The binder covers one face of CopZ, a copper chaperone from Eubacteriales. This surface runs along a helix that begins at a pair of cysteines, and it takes in the neighbouring loops and the end of a second helix. The binder is an antibody Fv, numbered sequentially along each chain rather than by an antibody convention.

Target sequence: MIKTTVKIDGMMCGMCEAHVCDAIRKAVPSAKKVKASRSKKEATFLTEDAVDASLLEAAIKDIGYDYLGAESETYKKRGLFG

Starting binder: VH: EVQLLESGGGLVQPGGSLRLSCAASGFNIEENYMSWVRQAPGKGLEWVSAIFYYSGFQYYADSVKGRFTISRDNSKNTLYLQMNSLRDEDTAVYYCAKEEVRNPDDQSYDWGQGTLVTVSS VL: DIQMTQSPSSLSASVGDRVTITCQASQDIEDFLNWYQQRPGKAPKLLIFEASRLETGVPSRFSGSGSGTDFTFTISSLQPEDIATYYCQQSYDYTLTFGQGTKLEIK

In silico complex, binder last:
């Protein structure tokens, strides 16, 4: 699993967090555990494969927020049931 | 100048349907968070539904989910609320509202005059 | 849904008085709290957003404070034109829940 963190500015309210999450789910249908945080200025999600940064940039800019970049890292579940 | 003009309210029996319209001028509804808020006679304000700028993603209060549909026609600069399976508790004045939520320094709210929906036998 | 509880439900005060209204959220909503004024027969008007920030054109006698679950709205010197019902509203999530309102009258 790959964890991607997208840095985003312009989320002014909790409604904006839901908006960003739904935009990411639409752009990346395979994304799991999609979360957004106004206070952290970021959204995070999990995929099996790397996601093109230009896809993420377009998804965020097209719905009216500022894309500040994205970083990805290898993600491993913890525990025997995962 | 921002203006919001609601219409389409009226008297309807339980189980009936109505479609509300909100004609907007002075701004582009596609670029704004648009919402419906209602107020039952003598009661407080209740958020009903919203549609997000650009994406057109739609959100609903639990009390109306599955019965009401928000939509917009960007070419007519008009917001809509399709209300189906109406109940007595849906009786209210329905306001259209424009909310600026992207400007960190000014989060202006503009409201229409409201349109009355009465659900009664 | 996040529940918003206002206190008091109504009050009467004299011109020049300091008026205080409180609002309590059922969970932590950070500073995502708005205050509205609704005059009889009129649409609501936003006065305060983000708990303490005045909307453009709102007189400085209006103010707000608080964060988390407890919020306060204040009119420092009540004017005759301030007769209205006042509502708090959480803007923390998209359900945008309002308080039940506080009816303010002038003696």
């Amino acid at each position: 699993m790959i964890k991607t963190t997208v840095k985003i500015d312009g989320m002014m309210c909790g409604m904006c967090e839901a908006h960003v999450c739904d935009a990411i789910r639409k752009a990346v249908p395979s994304a799991k555990k999609v979360k957004a945080s106004r206070s952290k200025k970021e959204a995070t999600f999990l995929t099996e494969d790397a996601v093109d940064a230009s896809l993420l940039e377009a998804a965020i800019k097209d719905i009216g927020y500022d894309y500040l970049g994205a970083e990805s890292e290898t993600y491993k579940k913890r525990g025997l049931f995962g | 100048e921002v203006q919001l003009l609601e219409s389409g309210g009226g008297l309807v029996q339980p189980g009936g349907s109505l479609r509300l319209s909100c004609a907007a001028s002075g701004f582009n509804i596609e670029e704004n968070y648009m919402s419906w808020v209602r107020q039952a006679p003598g009661k407080g304000l209740e958020w009903v539904s919203a549609i997000f700028y650009y994406s057109g993603f739609q959100y609903y209060a639990d009390s109306v989910k599955g019965r009401f549909t928000i939509s917009r026609d960007n070419s007519k600069n008009t917001l809509y609320l399709q209300m189906n399976s109406l109940r007595d508790e849906d009786t209210a004045v329905y306001y259209c509202a424009k909310e600026e939520v992207r400007n960190p320094d000014d989060q202006s709210y503009d409201w229409g005059q409201g349109t009355l929906v009465t659900v009664s036998s | 849904d996040i529940q918003m509880t206002q206190s008091p439900s109504s009050l009467s005060a004299s011109v020049g008085d300091r008026v205080t209204i409180t609002c309590q959220a059922s969970q932590d909503i950070e500073d995502f709290l708005n205050w509205y004024q609704q005059r009889p027969g009129k649409a609501p008007k936003l006065l305060i957003f983000e708990a303490s920030r005045l909307e453009t054109g709102v007189p400085s006698r209006f103010s707000g404070s608080g964060s988390g679950t407890d919020f306060t709205f204040t009119i420092s010197s009540l004017q005759p034109e301030d007769i209205a019902t006042y509502y708090c509203q959480q803007s923390y999530d998209y359900t945008l829940t309002f308080g039940q309102g506080t009816k303010l009258e002038i003696k």

All structures and binding outcomes here are computational predictions, not experimental measurements. Each variant is compared with the template, the best design so far, which at first is the starting binder.

With heavy-chain P104F, the variant is less likely to bind, by the model. The proline in CDR-H3 rests against target M12, whereas the phenylalanine variant cannot be placed reliably on the target. The larger ring may not fit, or the loop may miss proline's rigidity.

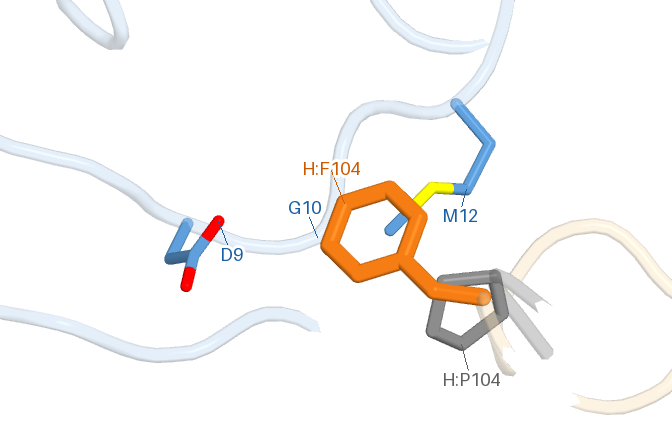
Heavy-chain P104F is overlaid on the template's pose near target D9, G10 and M12, with the old side chain gray, the new one orange and target residues blue. Throughout, dashed lines are the polar contacts of just the one model drawn; some don't hold up in repeat predictions, and the text doesn't count them.

Heavy-chain F52T also lowers the modelled chance of binding. In the template, this CDR-H2 ring lies against target M15 and H19. The variant's position is uncertain, but a small, polar threonine probably cannot cover the same surface.

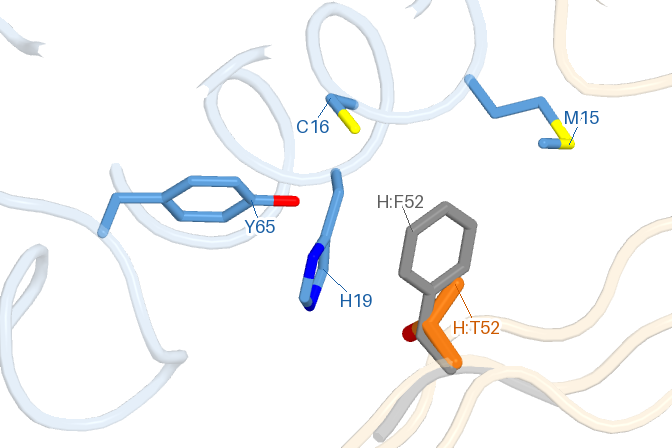
Heavy-chain F52T is overlaid on the template's pose beside target M15, C16, H19 and Y65.

Heavy-chain F57M leaves the design less likely to bind, by the model. This CDR-H2 phenylalanine spans target H19, D22, A23 and K26 along the helix, and no dependable pose emerges without it. Methionine is hydrophobic too, so the loss suggests that a flat, rigid shape matters here.

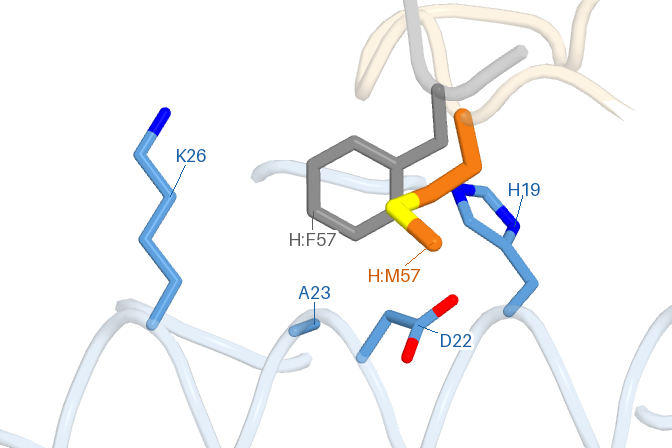
Heavy-chain F57M is overlaid on the template's pose beside target H19, D22, A23 and K26.

Light-chain F32Y makes binding more likely, by the model, and becomes the template. The CDR-L1 ring still sits against target C13 and R38, and it now forms a hydrogen bond with R38. Tyrosine's hydroxyl offers arginine a polar partner that phenylalanine lacks, which plausibly explains the gain.

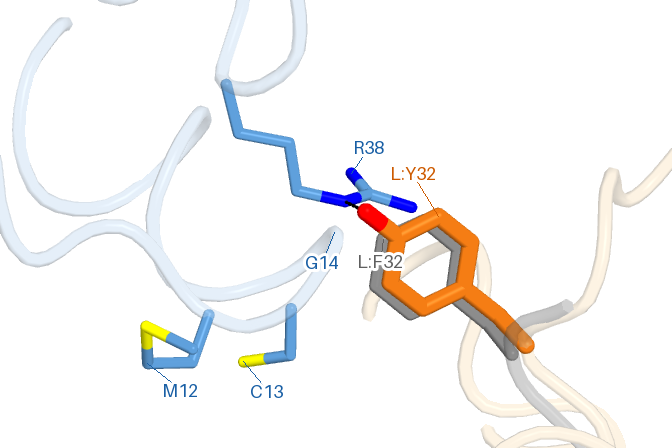
Light-chain F32Y is shown with target M12, C13, G14 and R38.

For heavy-chain Y59K, the model makes binding far less likely. The CDR-H2 tyrosine hydrogen-bonds to target D22. Lysine could in principle pair with that aspartate, yet the variant finds no settled pose. An opposite charge seems a poor substitute for a hydroxyl held in place by a ring.

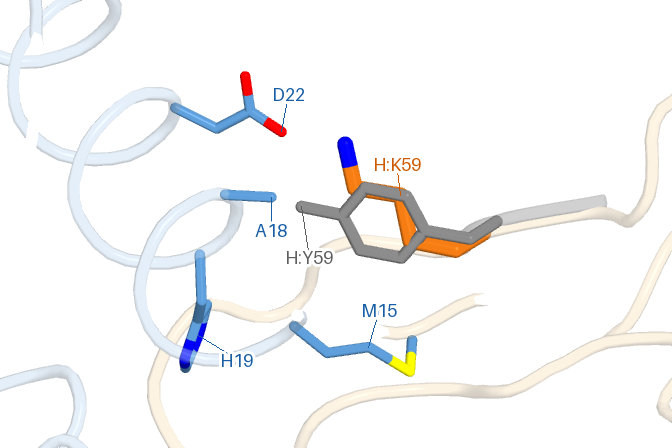
Heavy-chain Y59K is overlaid on the template's pose near target M15, A18, H19 and D22.

Heavy-chain Y59L with light-chain Y32D is much less likely to bind, by the model. Leucine cannot make the hydrogen bond to target D22, and aspartate gives up the ring that met target C13 and R38. With two edits and no reliable pose, the blame cannot be divided.

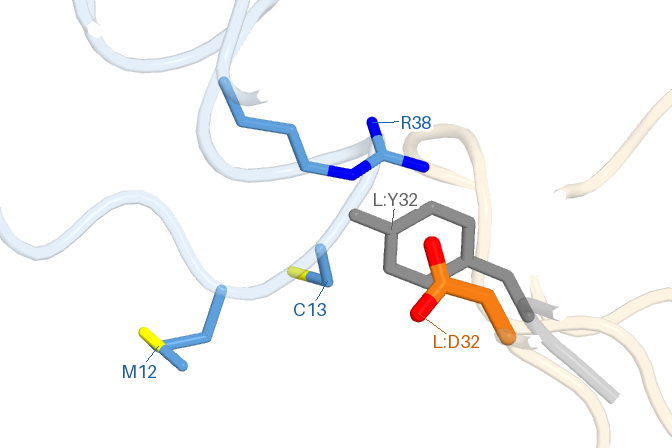
Light-chain Y32D is overlaid on the template's pose near target M12, C13 and R38.

Heavy-chain F57M/Y59W sharply reduces the predicted likelihood of binding. It replaces both the ring lying along the target helix and the hydroxyl that meets target D22, and the resulting complex is uncertain. F57M was unfavourable alone on the earlier template, so tryptophan's own share remains unclear.

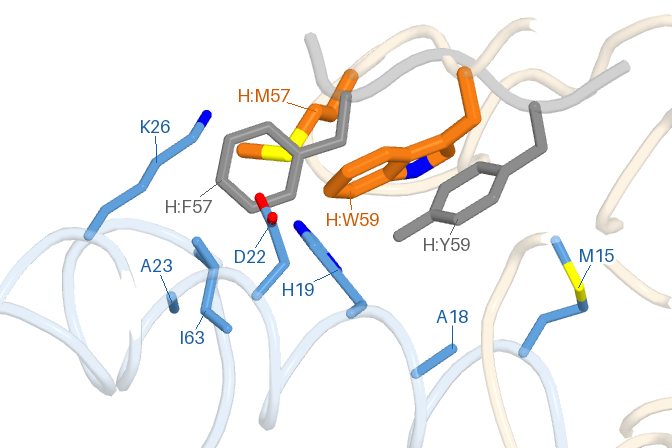
Heavy-chain F57M/Y59W is shown with target M15, A18, H19, D22, A23, K26 and I63.

With light-chain Y92N/D93G, the design is far more likely to bind, by the model, and both edits enter the template. These CDR-L3 residues only graze the target: position 92 goes from brushing G14 and R38 to G14 alone, while position 93 adds A18 to its faint contact with G14 and M15. The clearer changes are in CDR-L1, where light-chain D31 gains a salt bridge to target R38, and light-chain Y32 now lies against and hydrogen-bonds to target E17. Smaller side chains may let the light chain seat better, although this variant cannot say which edit is responsible.

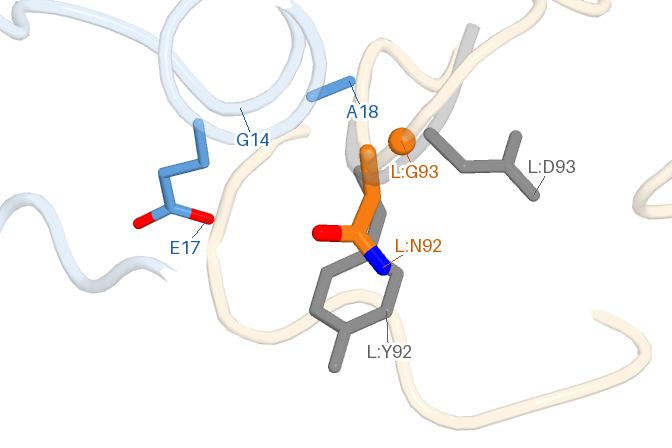
Light-chain Y92N/D93G is shown near target G14, E17 and A18, with the previous binder overlaid on the new pose.

Light-chain N92S is about as likely to bind as the template, by the model, so asparagine stays. Its faint touch on target G14 gives way to no consistent contact at all. The asparagine side chain therefore seems to contribute little directly.

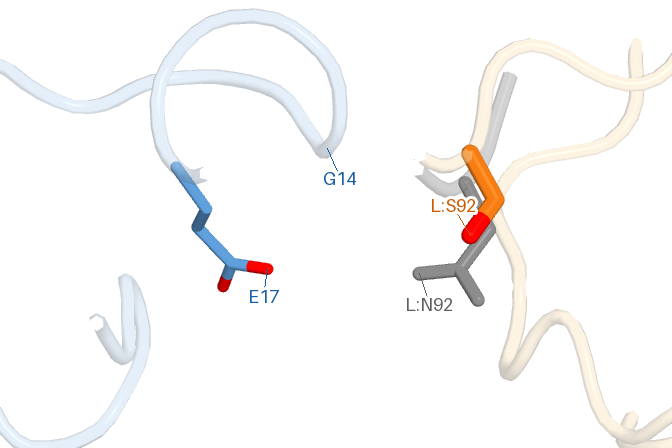
Light-chain N92S is shown with target G14 and E17.

Heavy-chain F52W is far less likely to bind, by the model. The template's phenylalanine now nestles among target M15, C16 and H19, while the tryptophan variant has no trustworthy pose. Its double ring is probably too bulky for the space.

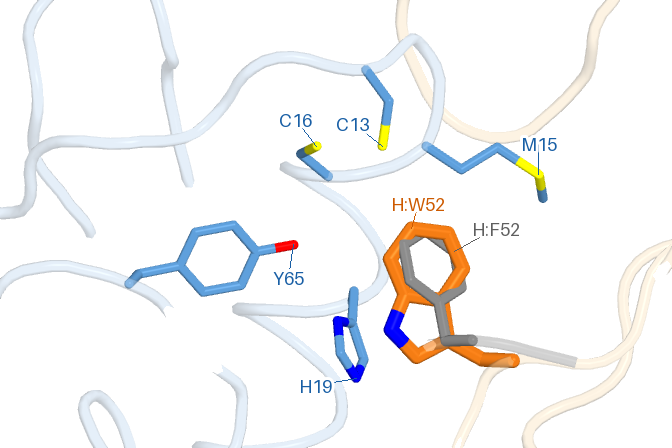
Heavy-chain F52W is shown with target C13, M15, C16, H19 and Y65.

Heavy-chain F52Y likewise brings a large drop in the modelled chance of binding. Just one added hydroxyl leaves the complex unresolved, perhaps by crowding target M15, C16 and H19 or by burying a polar group without a partner. With smaller, larger and more polar replacements all faring worse, the site appears closely matched to phenylalanine.

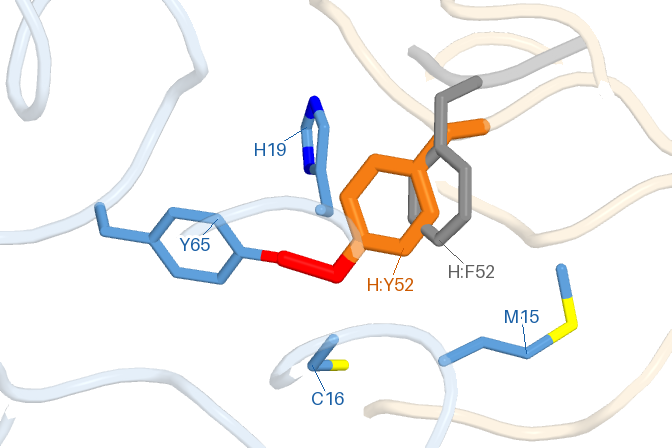
Heavy-chain F52Y is shown with target M15, C16, H19 and Y65.

Heavy-chain Y54V/F57Y makes binding much less likely, by the model. Valine removes the CDR-H2 ring that covers target I63 and G64, and tyrosine adds a hydroxyl to the ring on the main helix. The model cannot place this variant with confidence, and either edit could be the cause.

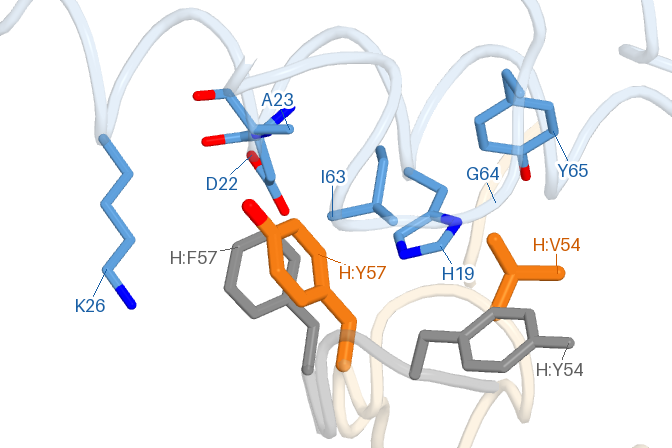
Heavy-chain Y54V/F57Y is overlaid on the template's pose near target H19, D22, A23, K26, I63, G64 and Y65.

Heavy-chain Y33F is more likely to bind, by the model, and is carried forward as the template. This CDR-H1 ring presses on target M15 both before and after, and heavy-chain Y59 now joins it there. Dropping the hydroxyl probably gives the methionine a snugger, less polar surround. Compare light-chain position 32, where the reverse swap helped beside an arginine: a hydroxyl's value seems to depend on its neighbours.

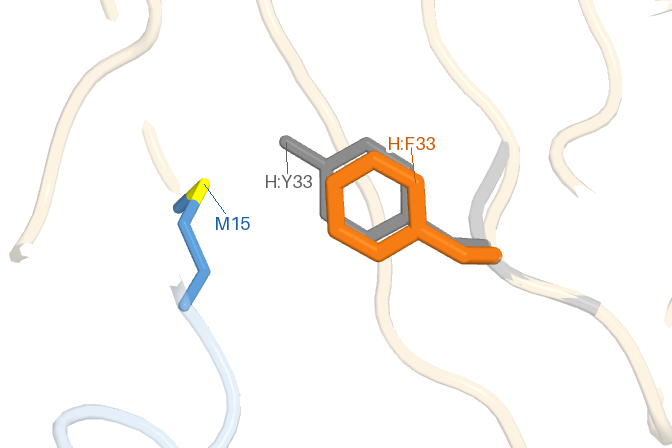
Heavy-chain Y33F is shown with target M15.

After heavy-chain S55N, binding is far less likely, by the model. The CDR-H2 serine tucks against target H19 and I63 and hydrogen-bonds to H19. Asparagine can make hydrogen bonds too, but its variant yields no clear pose, suggesting there is room only for a short side chain.

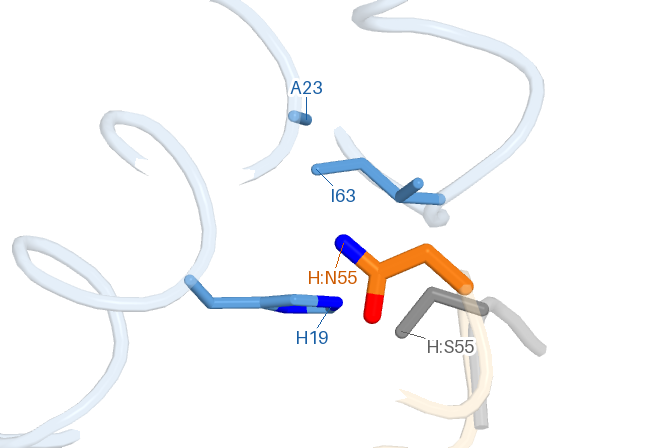
Heavy-chain S55N is overlaid on the template's pose near target H19, A23 and I63.

Heavy-chain F52T/P104I is also much less likely to bind, by the model. Isoleucine keeps proline's contact with target M12, but threonine retains only H19, giving up C13, M15 and C16. Heavy-chain F33 picks up the target cysteines, while heavy-chain Y53 loses its hydrogen bond to target Y65, and heavy-chain S55 no longer nestles against target H19 and I63. This pattern suggests that F52 supports the fit of its whole loop, though P104I may share the blame.

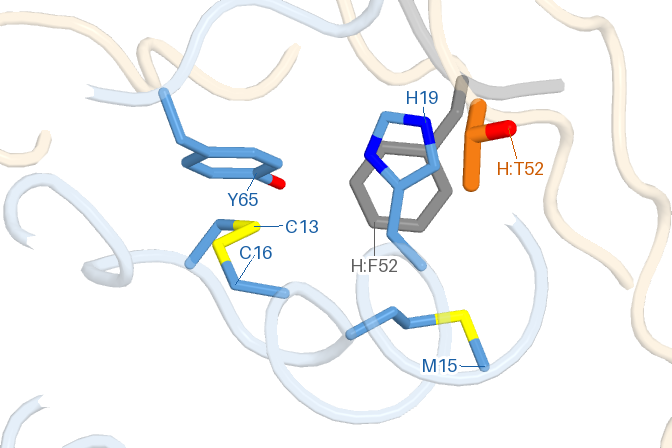
Heavy-chain F52T is shown with target C13, M15, C16, H19 and Y65.

Light-chain Y32Q leaves the predicted chance of binding essentially unchanged, and tyrosine remains in the template. Glutamine loses the ring's packing against target G14 and R38 but preserves the hydrogen bond to R38.

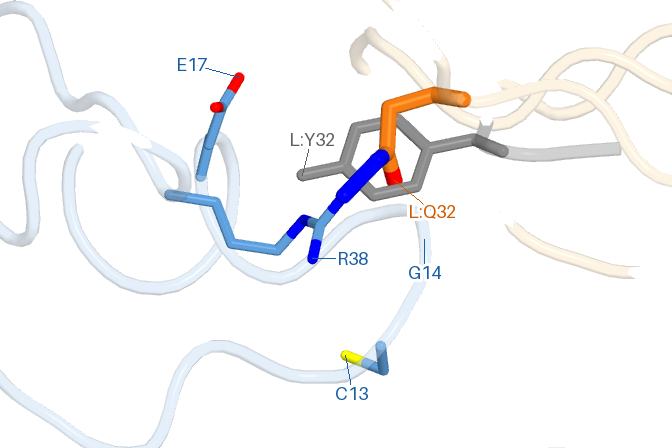
Light-chain Y32Q is shown with target C13, G14, E17 and R38.

Light-chain Y32S is, by the model, neither more nor less likely to bind, so the template stands. Serine also sheds the packing and keeps the hydrogen bond to target R38. On this template, that bond appears to matter more than the ring.

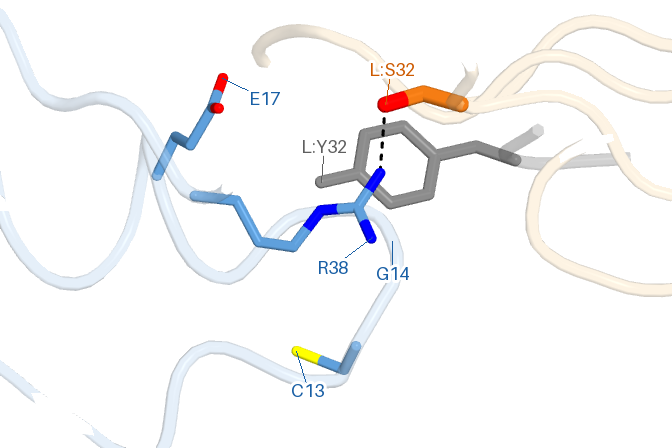
Light-chain Y32S is shown with target C13, G14, E17 and R38.

Light-chain G93D, which restores the original aspartate, is far less likely to bind, by the model. Glycine skims target G14, M15 and A18, whereas aspartate brushes only M15. The losses spread along the light chain: D31 loses its salt bridge to target R38, S91 its backbone hydrogen bond to target M15, and Y94 its contact with target A18. This single edit suggests that glycine supplied much of the earlier Y92N/D93G gain, perhaps by letting CDR-L3 approach the helix closely.

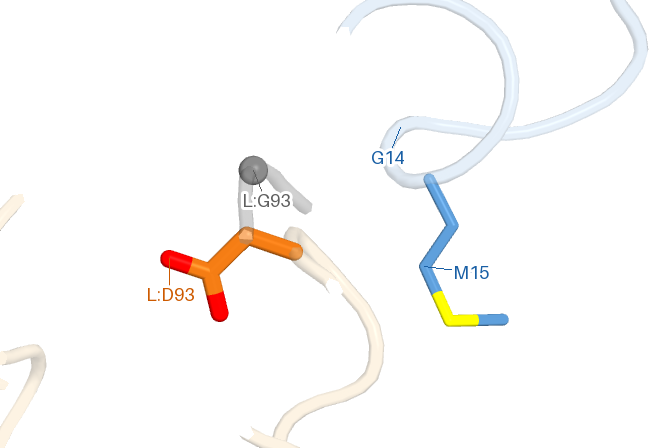
Light-chain G93D is shown with target G14 and M15.

The best design combines heavy-chain Y33F with light-chain F32Y/Y92N/D93G. By the model, it is far more likely to bind than the starting binder, and its interface is confidently predicted.

Final binder: VH: EVQLLESGGGLVQPGGSLRLSCAASGFNIEENFMSWVRQAPGKGLEWVSAIFYYSGFQYYADSVKGRFTISRDNSKNTLYLQMNSLRDEDTAVYYCAKEEVRNPDDQSYDWGQGTLVTVSS VL: DIQMTQSPSSLSASVGDRVTITCQASQDIEDYLNWYQQRPGKAPKLLIFEASRLETGVPSRFSGSGSGTDFTFTISSLQPEDIATYYCQQSNGYTLTFGQGTKLEIK

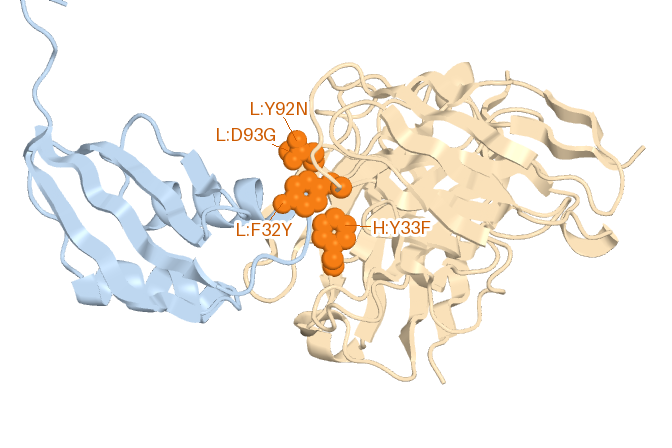
The whole final complex is shown with the target pale blue, the binder pale orange and side chains that differ from the start as orange spheres.

Against this target, the predictions favour a hydrophobic cradle for M15, built from heavy-chain F33, F52 and Y59 and light-chain L96. Heavy-chain position 52, which also meets the target cysteines and H19, does best as phenylalanine. Along the helix, they favour heavy-chain F57's flat ring, a small serine at heavy-chain 55 for target H19, and tyrosine at heavy-chain 59 for target D22. Heavy-chain Y53 and Y54 cover target I63 to Y65, and heavy-chain P104 meets target M12, though of these three only P104 was edited on its own.

On the light chain, the predictions favour glycine at 93 and a hydrogen-bonding side chain at 32 for target R38, which also forms salt bridges with light-chain D31 and E50. Light-chain 92 accepts asparagine or serine. The predictions disfavour hydroxyls on heavy-chain rings 33 and 52, a change of size at heavy-chain 52, bulkier residues at heavy-chain 55 and 104, flexible replacements for heavy-chain rings 57 and 59, and aspartate at light-chain 93, where the loop passes close to the target helix.